Side-chain swaps in a minibinder against a RelE/StbE toxin

The target was a type II toxin-antitoxin mRNA interferase toxin of the RelE/StbE family, from the Patescibacteria group.

Target sequence: MIIDFHSKFRKNFKKRVAFNPALKQKFQQRTELFRENPKNPELHDHQLTGKKRSFRAFSVTGDIRVVYRIIDQELVRFYDIGSHNQVY

Starting binder sequence: MLTEEERKERRRRKYQELILEFLEANSGILSEKNRERLRELIAQGPDVLEFPYFLAEIEDDDEWARLDVEVDKYRARFIEINNQ

Predicted structure:
């Protein structure tokens, strides 16, 4: 699968993640797990609800998650990253 | 029939070639710092995720926005390589 970053994701990645080496490393590890198997239970992958029901999310840490959409079989787009209150 | 390791290595070489083409076509948009970062990535033999990470870490919003338009032209070729 190819992963692509939406402008909102990149902006929030720079703001919330890029300055923190430990969190950045965790993000990269979880993204690798996601690419290997999005259904890995450690990711807690789930569909969002309400206005965001076209999106899914997976966990980076207990609080930090990635919001994404499946574009096609070969392309996934990351739309946001942040804490529960920031992305839901 | 190629082994999985041989297929992975072939994909790495194809990513390297494609990212080099991107660098050459877009040197006028890239800052000197980011040209150097991208040359280092190319020299290391990039995995499929390392190019998206390179893009996400570009500090200048205008530089990123201009490059994002150009990356769109390469997306189908990245997908094709990933499927080999």
């Amino acid at each position: 699968m190819i992963i692509d970053f939406h402008s909102k994701f990149r902006k929030n990645f720079k703001k919330r993640v890029a300055f923190n080496p430990a969190l950045k490393q965790k993000f990269q590890q979880r993204t690798e797990l996601f690419r290997e198997n999005p259904k890995n239970p450690e990711l807690h992958d789930h569909q969002l609800t309400g206005k965001k029901r076209s999106f899914r999310a997976f966990s980076v840490t207990g609080d930090i998650r990635v919001v994404y959409r499946i574009i096609d079989q070969e392309l996934v787009r990351f739309y946001d990253i942040g804490s529960h209150n920031q992305v839901y | 029939m190629l082994t999985e390791e041989e297929r992975k290595e072939r994909r790495r070489r194809k990513y390297q070639e494609l990212i080099l083409e991107f660098l050459e076509a877009n040197s006028g948009i890239l800052s000197e710092k980011n040209r150097e970062r991208l040359r280092e990535l190319i020299a290391q033999g990039p995995d499929v995720l390392e190019f998206p990470y390179f893009l996400a870490e570009i500090e200048d919003d205008d530089e990123w926005a201009r490059l994002d338009v150009e990356v769109d032209k390469y997306r189908a070729r990245f997908i094709e390589i990933n499927n080999q």

All structures and binding effects described here were predicted by computation, and none was measured.

The first mutant combined I58H and R75E, and it scored below the starting design. In a binder loop, the Ile58 backbone had hydrogen-bonded to target Arg10, while Arg75 on helix 4 had formed a salt bridge with target Asp4. A glutamate might repel Asp4, but the mutant could not be placed reliably, and neither swap could be blamed alone.

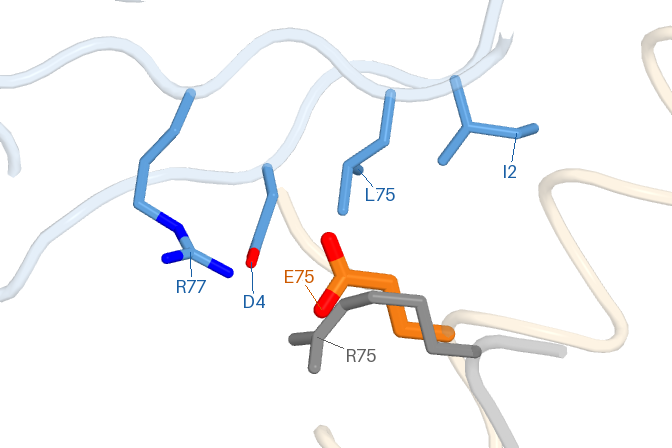
R75E overlaid on the earlier pose, with the old side chain gray, the new one orange, and target Ile2, Asp4, Leu75 and Arg77 blue. These views use one predicted model apiece and draw its polar contacts as dashes; the text counts only contacts that most of the models share.

N83R greatly improved predicted binding. At the end of binder helix 4, asparagine had rested against target Glu74. Arginine, in a shifted pose, formed salt bridges with target Asp72 and Glu74 and lay against Ile2. Its long, positively charged side chain seemed well suited to two acids beside a hydrophobic residue. This mutant became the current lead.

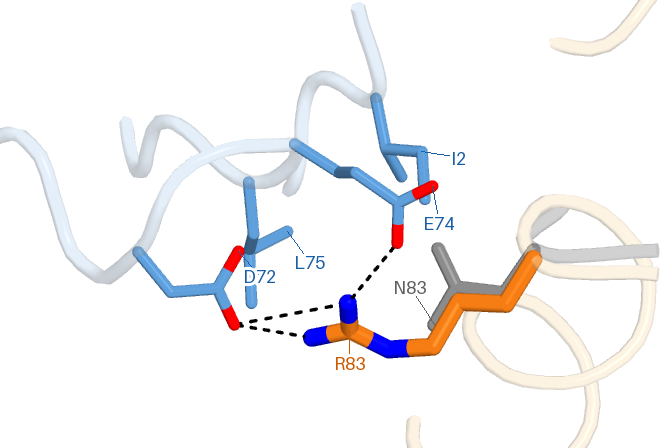
N83R in the new pose, with target Ile2, Asp72, Glu74 and Leu75.

D68E was predicted to weaken binding sharply. Binder Asp68, on helix 4, had formed a salt bridge with target Arg10, whereas glutamate only grazed target Ser7, and the pose moved. Since the charge was the same, the extra methylene probably spoiled the geometry of the pair.

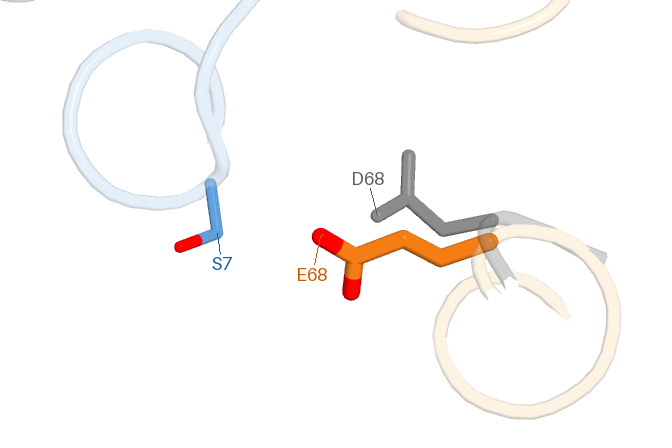
D68E in the new pose, with target Ser7.

With W64E, the design scored far below the current lead. The tryptophan on binder helix 4 had lain against target Arg10, Lys11 and Lys14, and glutamate instead made salt bridges with Arg10 and Lys14. Basic residues have long hydrocarbon stems, and covering them with a broad ring was apparently worth more than pairing with their charges.

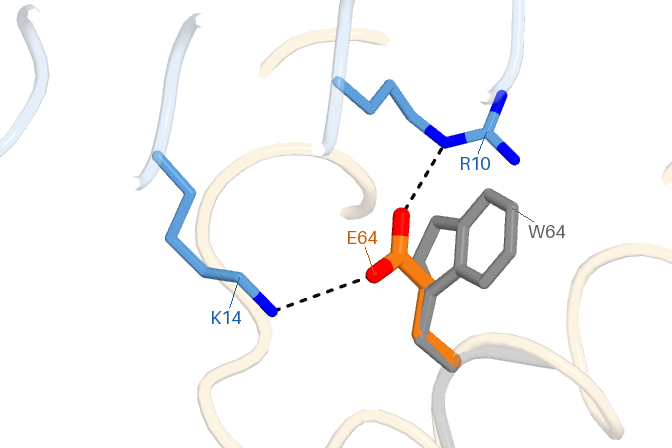
W64E in the new pose, with target Arg10 and Lys14.

P52L was predicted to stabilize the complex substantially. On binder helix 3, proline had touched only target Phe5, while leucine reached Phe5, Phe9, Phe13 and Phe27. Binder Leu49 also gained contact with target Phe27. The larger hydrophobic side chain probably filled this aromatic cluster more completely. The swap joined N83R in the current lead.

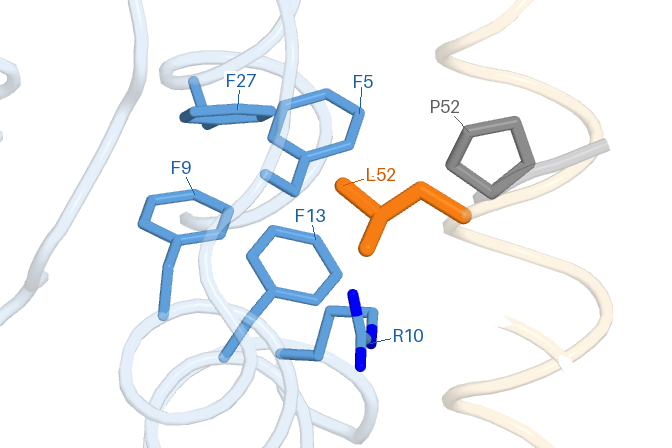
P52L with target Phe5, Phe9, Arg10, Phe13 and Phe27.

Y53I reduced predicted binding. Tyr53, on binder helix 3, had contacted target Phe13, Lys24 and Phe27; isoleucine kept both phenylalanines and traded Lys24 for Gln28. The binder also shifted, and its Leu52 lost target Phe13, so the cost may have come from the wider rearrangement.

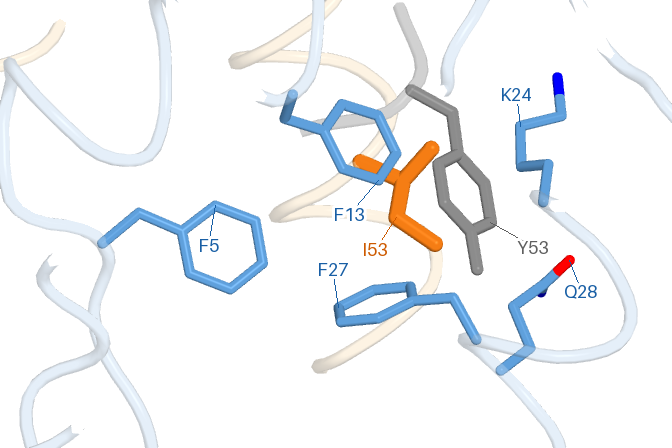
Y53I with target Phe5, Phe13, Lys24, Phe27 and Gln28.

A mutant carrying D47R and L52F was less likely to bind, by the model. Binder loop residue Asp47 had only brushed target Arg35, and arginine found no lasting partner. Binder Phe52 stayed in the aromatic cluster but exchanged target Phe27 for Arg10. The rigid ring may have fitted less well than leucine, although the charge reversal could also have contributed.

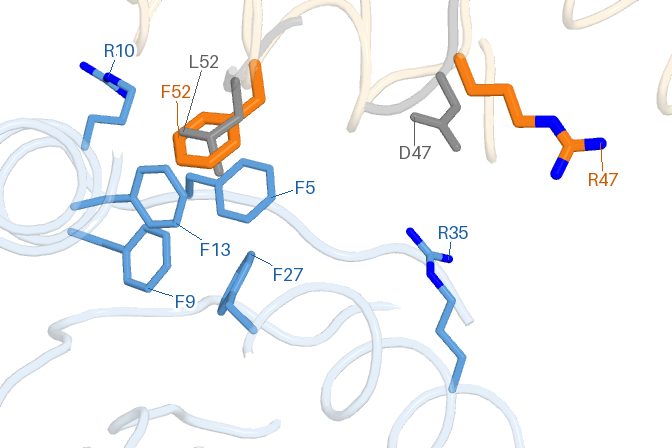
L52F and D47R with target Phe5, Phe9, Arg10, Phe13, Phe27 and Arg35.

A56W scored far below the current lead. Ala56, on binder helix 3, had sat against target Phe13 and Lys14, with a backbone hydrogen bond to Lys14. The mutant gave no dependable pose to inspect, but tryptophan was plausibly too bulky for a space that suited a methyl group.

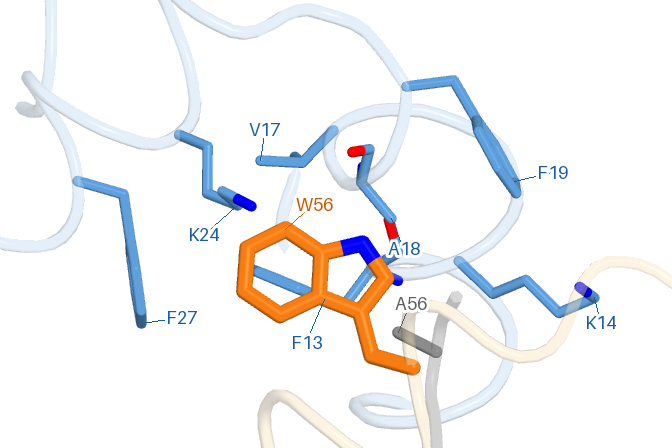
A56W overlaid on the earlier pose, with target Phe13, Lys14, Val17, Ala18, Phe19, Lys24 and Phe27.

At the same position, A56D was predicted to destabilize the complex severely. Aspartate kept the backbone bond to target Lys14, touched Phe13 and Ala18, and added a salt bridge with Lys24. A likely explanation was that stripping water from a carboxylate beside a phenyl ring cost more than the bridge returned.

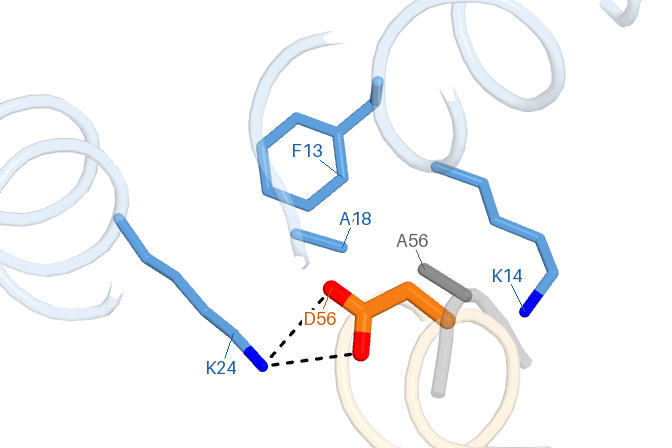
A56D with target Phe13, Lys14, Ala18 and Lys24.

R83K greatly reduced predicted binding. Where binder Arg83 had engaged target Ile2, Asp72 and Glu74, lysine merely leaned on Glu74, without a salt bridge. Positive charge alone was evidently insufficient, perhaps because arginine's wide guanidinium group could span both acids as a single amine could not.

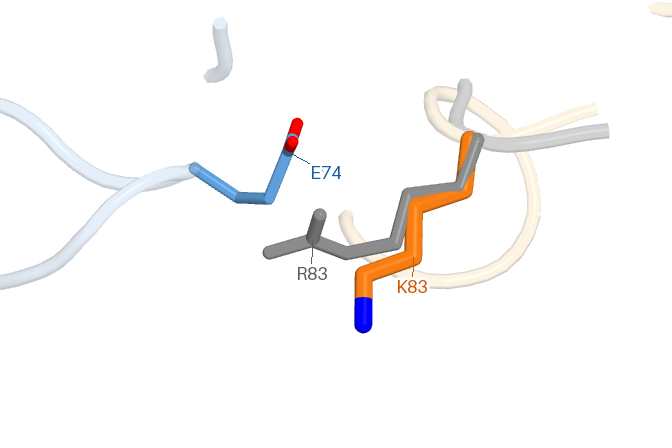
R83K in the new pose, with target Glu74.

By the model, V71M made the design much less likely to bind. Valine on binder helix 4 had been in marginal contact with target Arg10, and methionine held no consistent contact at all. The pose changed, separating binder Leu52 from target Phe13 and binder Leu49 from target Phe27. The local contacts did not explain so large an effect.

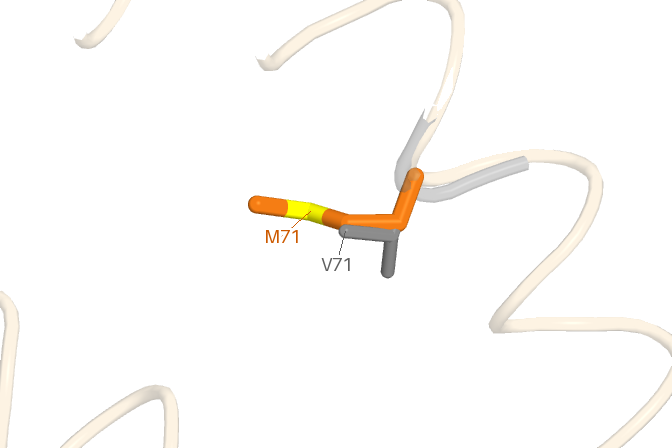
V71M in the new pose, with no target residue near enough to draw.

Together, L52F and A56T were predicted to weaken binding markedly. In a shifted pose, binder Phe52 touched target Asp4 and Phe5, losing the rest of the aromatic cluster. Binder Thr56 left target Phe13 and Lys14 for Arg10. Added bulk on neighboring helical turns may have unseated helix 3, though the share of each swap was unknown.

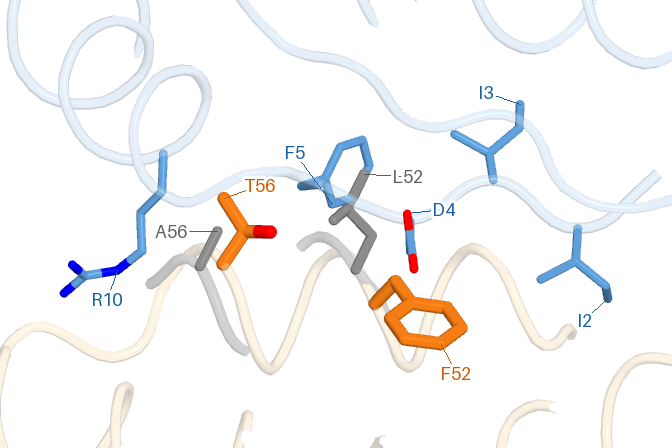
L52F and A56T in the new pose, with target Ile2, Ile3, Asp4, Phe5 and Arg10.

The pair V48P and N82G improved predicted binding. Binder Val48, on helix 3, had contacted target Phe5, and binder Asn82, on helix 4, had contacted target Ile2; both replacements only skimmed those partners. Binder Arg75 gained a hydrogen bond to the backbone of target Phe5. The helices may have settled more comfortably, but neither swap could be credited separately. Both were carried into the current lead.

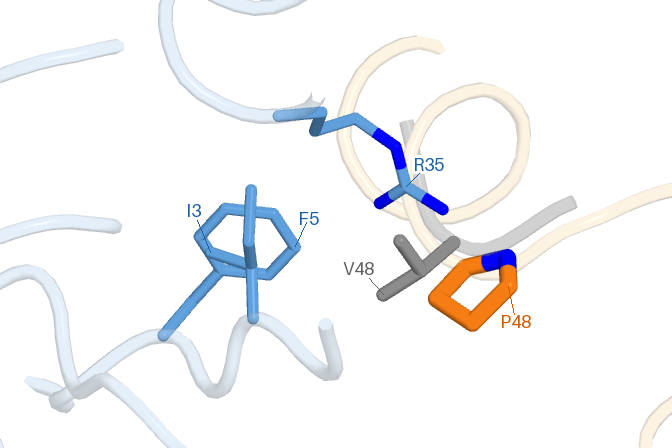
V48P with target Ile3, Phe5 and Arg35.

I79M left predicted binding essentially unchanged, and it was not kept. On binder helix 4, methionine lay against target Asp4 and Leu75 just as isoleucine had, suggesting that either hydrophobic shape could cover this part of the target's strands.

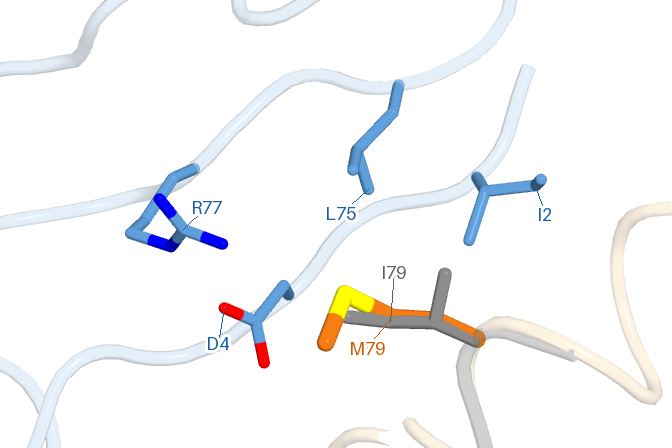
I79M with target Ile2, Asp4, Leu75 and Arg77.

Y53I, now made in the lead containing Pro48 and Gly82, scored about level with it. Isoleucine retained target Phe13 and Gln28 but lost Lys24 and Phe27, while binder Asp47 gained a possibly compensating salt bridge with target Arg35. The effect of this swap thus appeared to depend on the surrounding sequence. Tyrosine stayed.

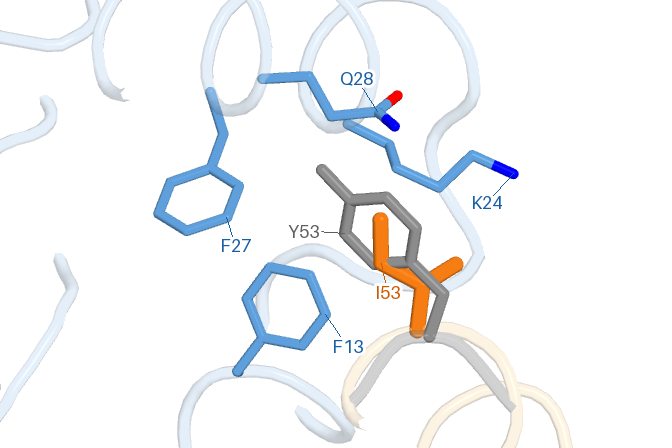
Y53I with target Phe13, Lys24, Phe27 and Gln28.

Combining Y53F with R75A made no appreciable difference to predicted binding. Binder Phe53 kept all of tyrosine's partners, hinting that the hydroxyl mattered little. Binder Ala75 gave up the salt bridge to target Asp4 and the bond to Phe5, but the swap also removed a positive charge near target Arg10 and Arg77. These effects may have cancelled, and neither swap was retained.

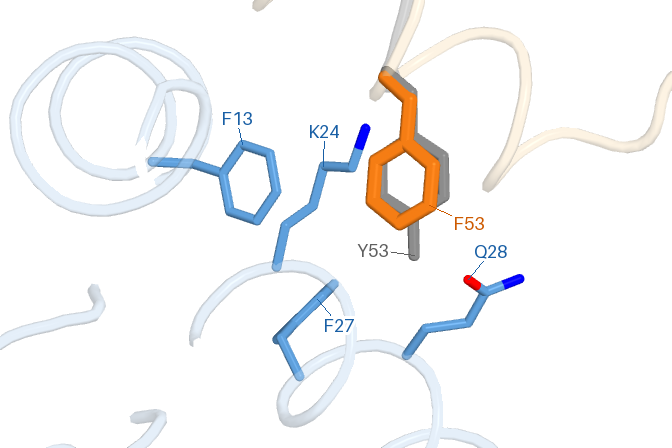
Y53F with target Phe13, Lys24, Phe27 and Gln28.

V71Y was predicted neither to strengthen nor to weaken binding noticeably, so valine remained. Both side chains rested on target Arg10, and the ring found no additional partner. Its tolerance suggested that size alone had not been the trouble with methionine here.

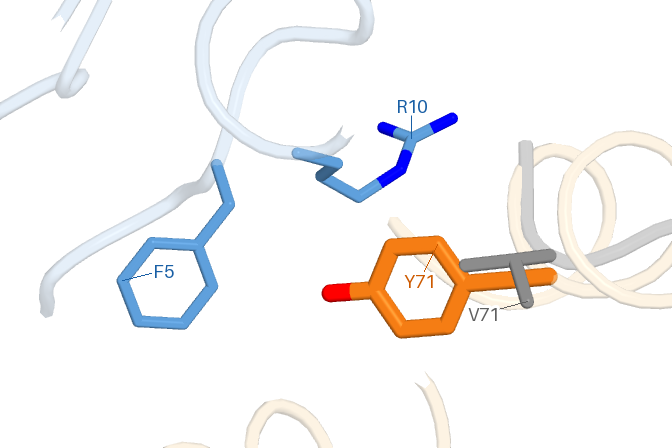
V71Y with target Phe5 and Arg10.

The reversal R83N scored below the current lead. Asparagine still touched target Ile2, but the salt bridges to Asp72 and Glu74 disappeared. With no contacts changing elsewhere, this supported the inference that those bridges underlay arginine's advantage.

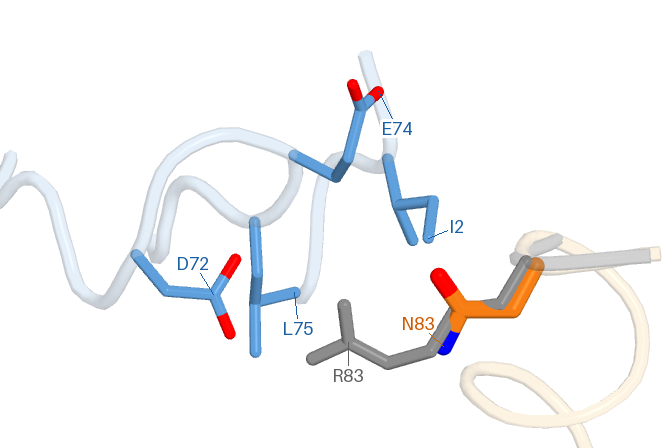
R83N with target Ile2, Asp72, Glu74 and Leu75.

Y53S with G82W was predicted to destabilize the complex. Binder Ser53 scarcely reached target Phe13, Lys24 and Gln28 and lost Phe27, while binder Trp82 settled against target Ile2. Loss of hydrophobic cover at position 53 was a plausible cause, although the tryptophan might have carried its own cost.

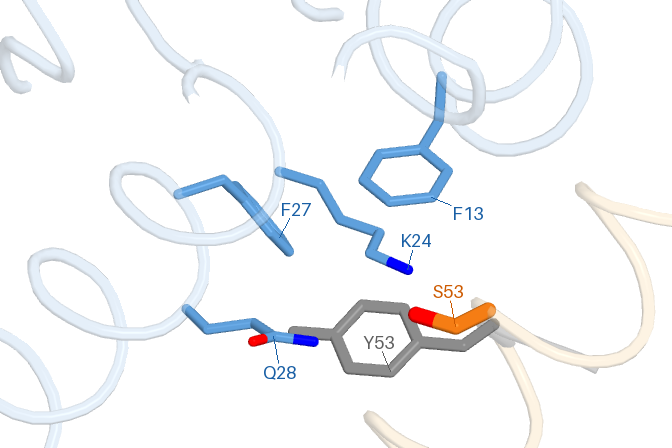
Y53S with target Phe13, Lys24, Phe27 and Gln28.

The best design overall carried V48P, P52L, N82G and N83R. It scored far above the start, and its interface was predicted with confidence.

Final binder sequence: MLTEEERKERRRRKYQELILEFLEANSGILSEKNRERLRELIAQGPDPLEFLYFLAEIEDDDEWARLDVEVDKYRARFIEIGRQ

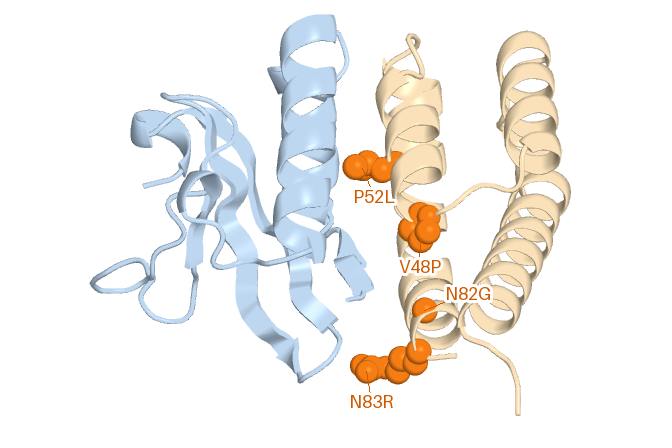
The final complex, with the target pale blue, the binder pale orange, and side chains that differ from the start as orange spheres.

The predictions favored a binder whose helix 3 laid a closely fitted hydrophobic face over the target's phenylalanines. That meant leucine at binder position 52, supported by Leu49, and a small alanine at 56. Position 53 suited a sizable, mostly nonpolar side chain, with tyrosine or phenylalanine covering the same partners and isoleucine tolerated in only one background. Binder Glu57 bordered this face with a salt bridge to target Lys24.

On binder helix 4, the predictions favored tryptophan at 64 against target Lys11 and Lys14, aspartate at 68 paired with target Arg10, and arginine at 83 bridging target Asp72 and Glu74. Binder Pro48 and Gly82 were favored as a pair, and position 79 accepted isoleucine or methionine. The choices to avoid were bulk or negative charge at 56, glutamate at 64 or 68, methionine at 71, and lysine or asparagine at 83. In these models, added salt bridges did not make up for disturbed nonpolar packing, and the key charged positions needed a particular shape as well as a matching charge.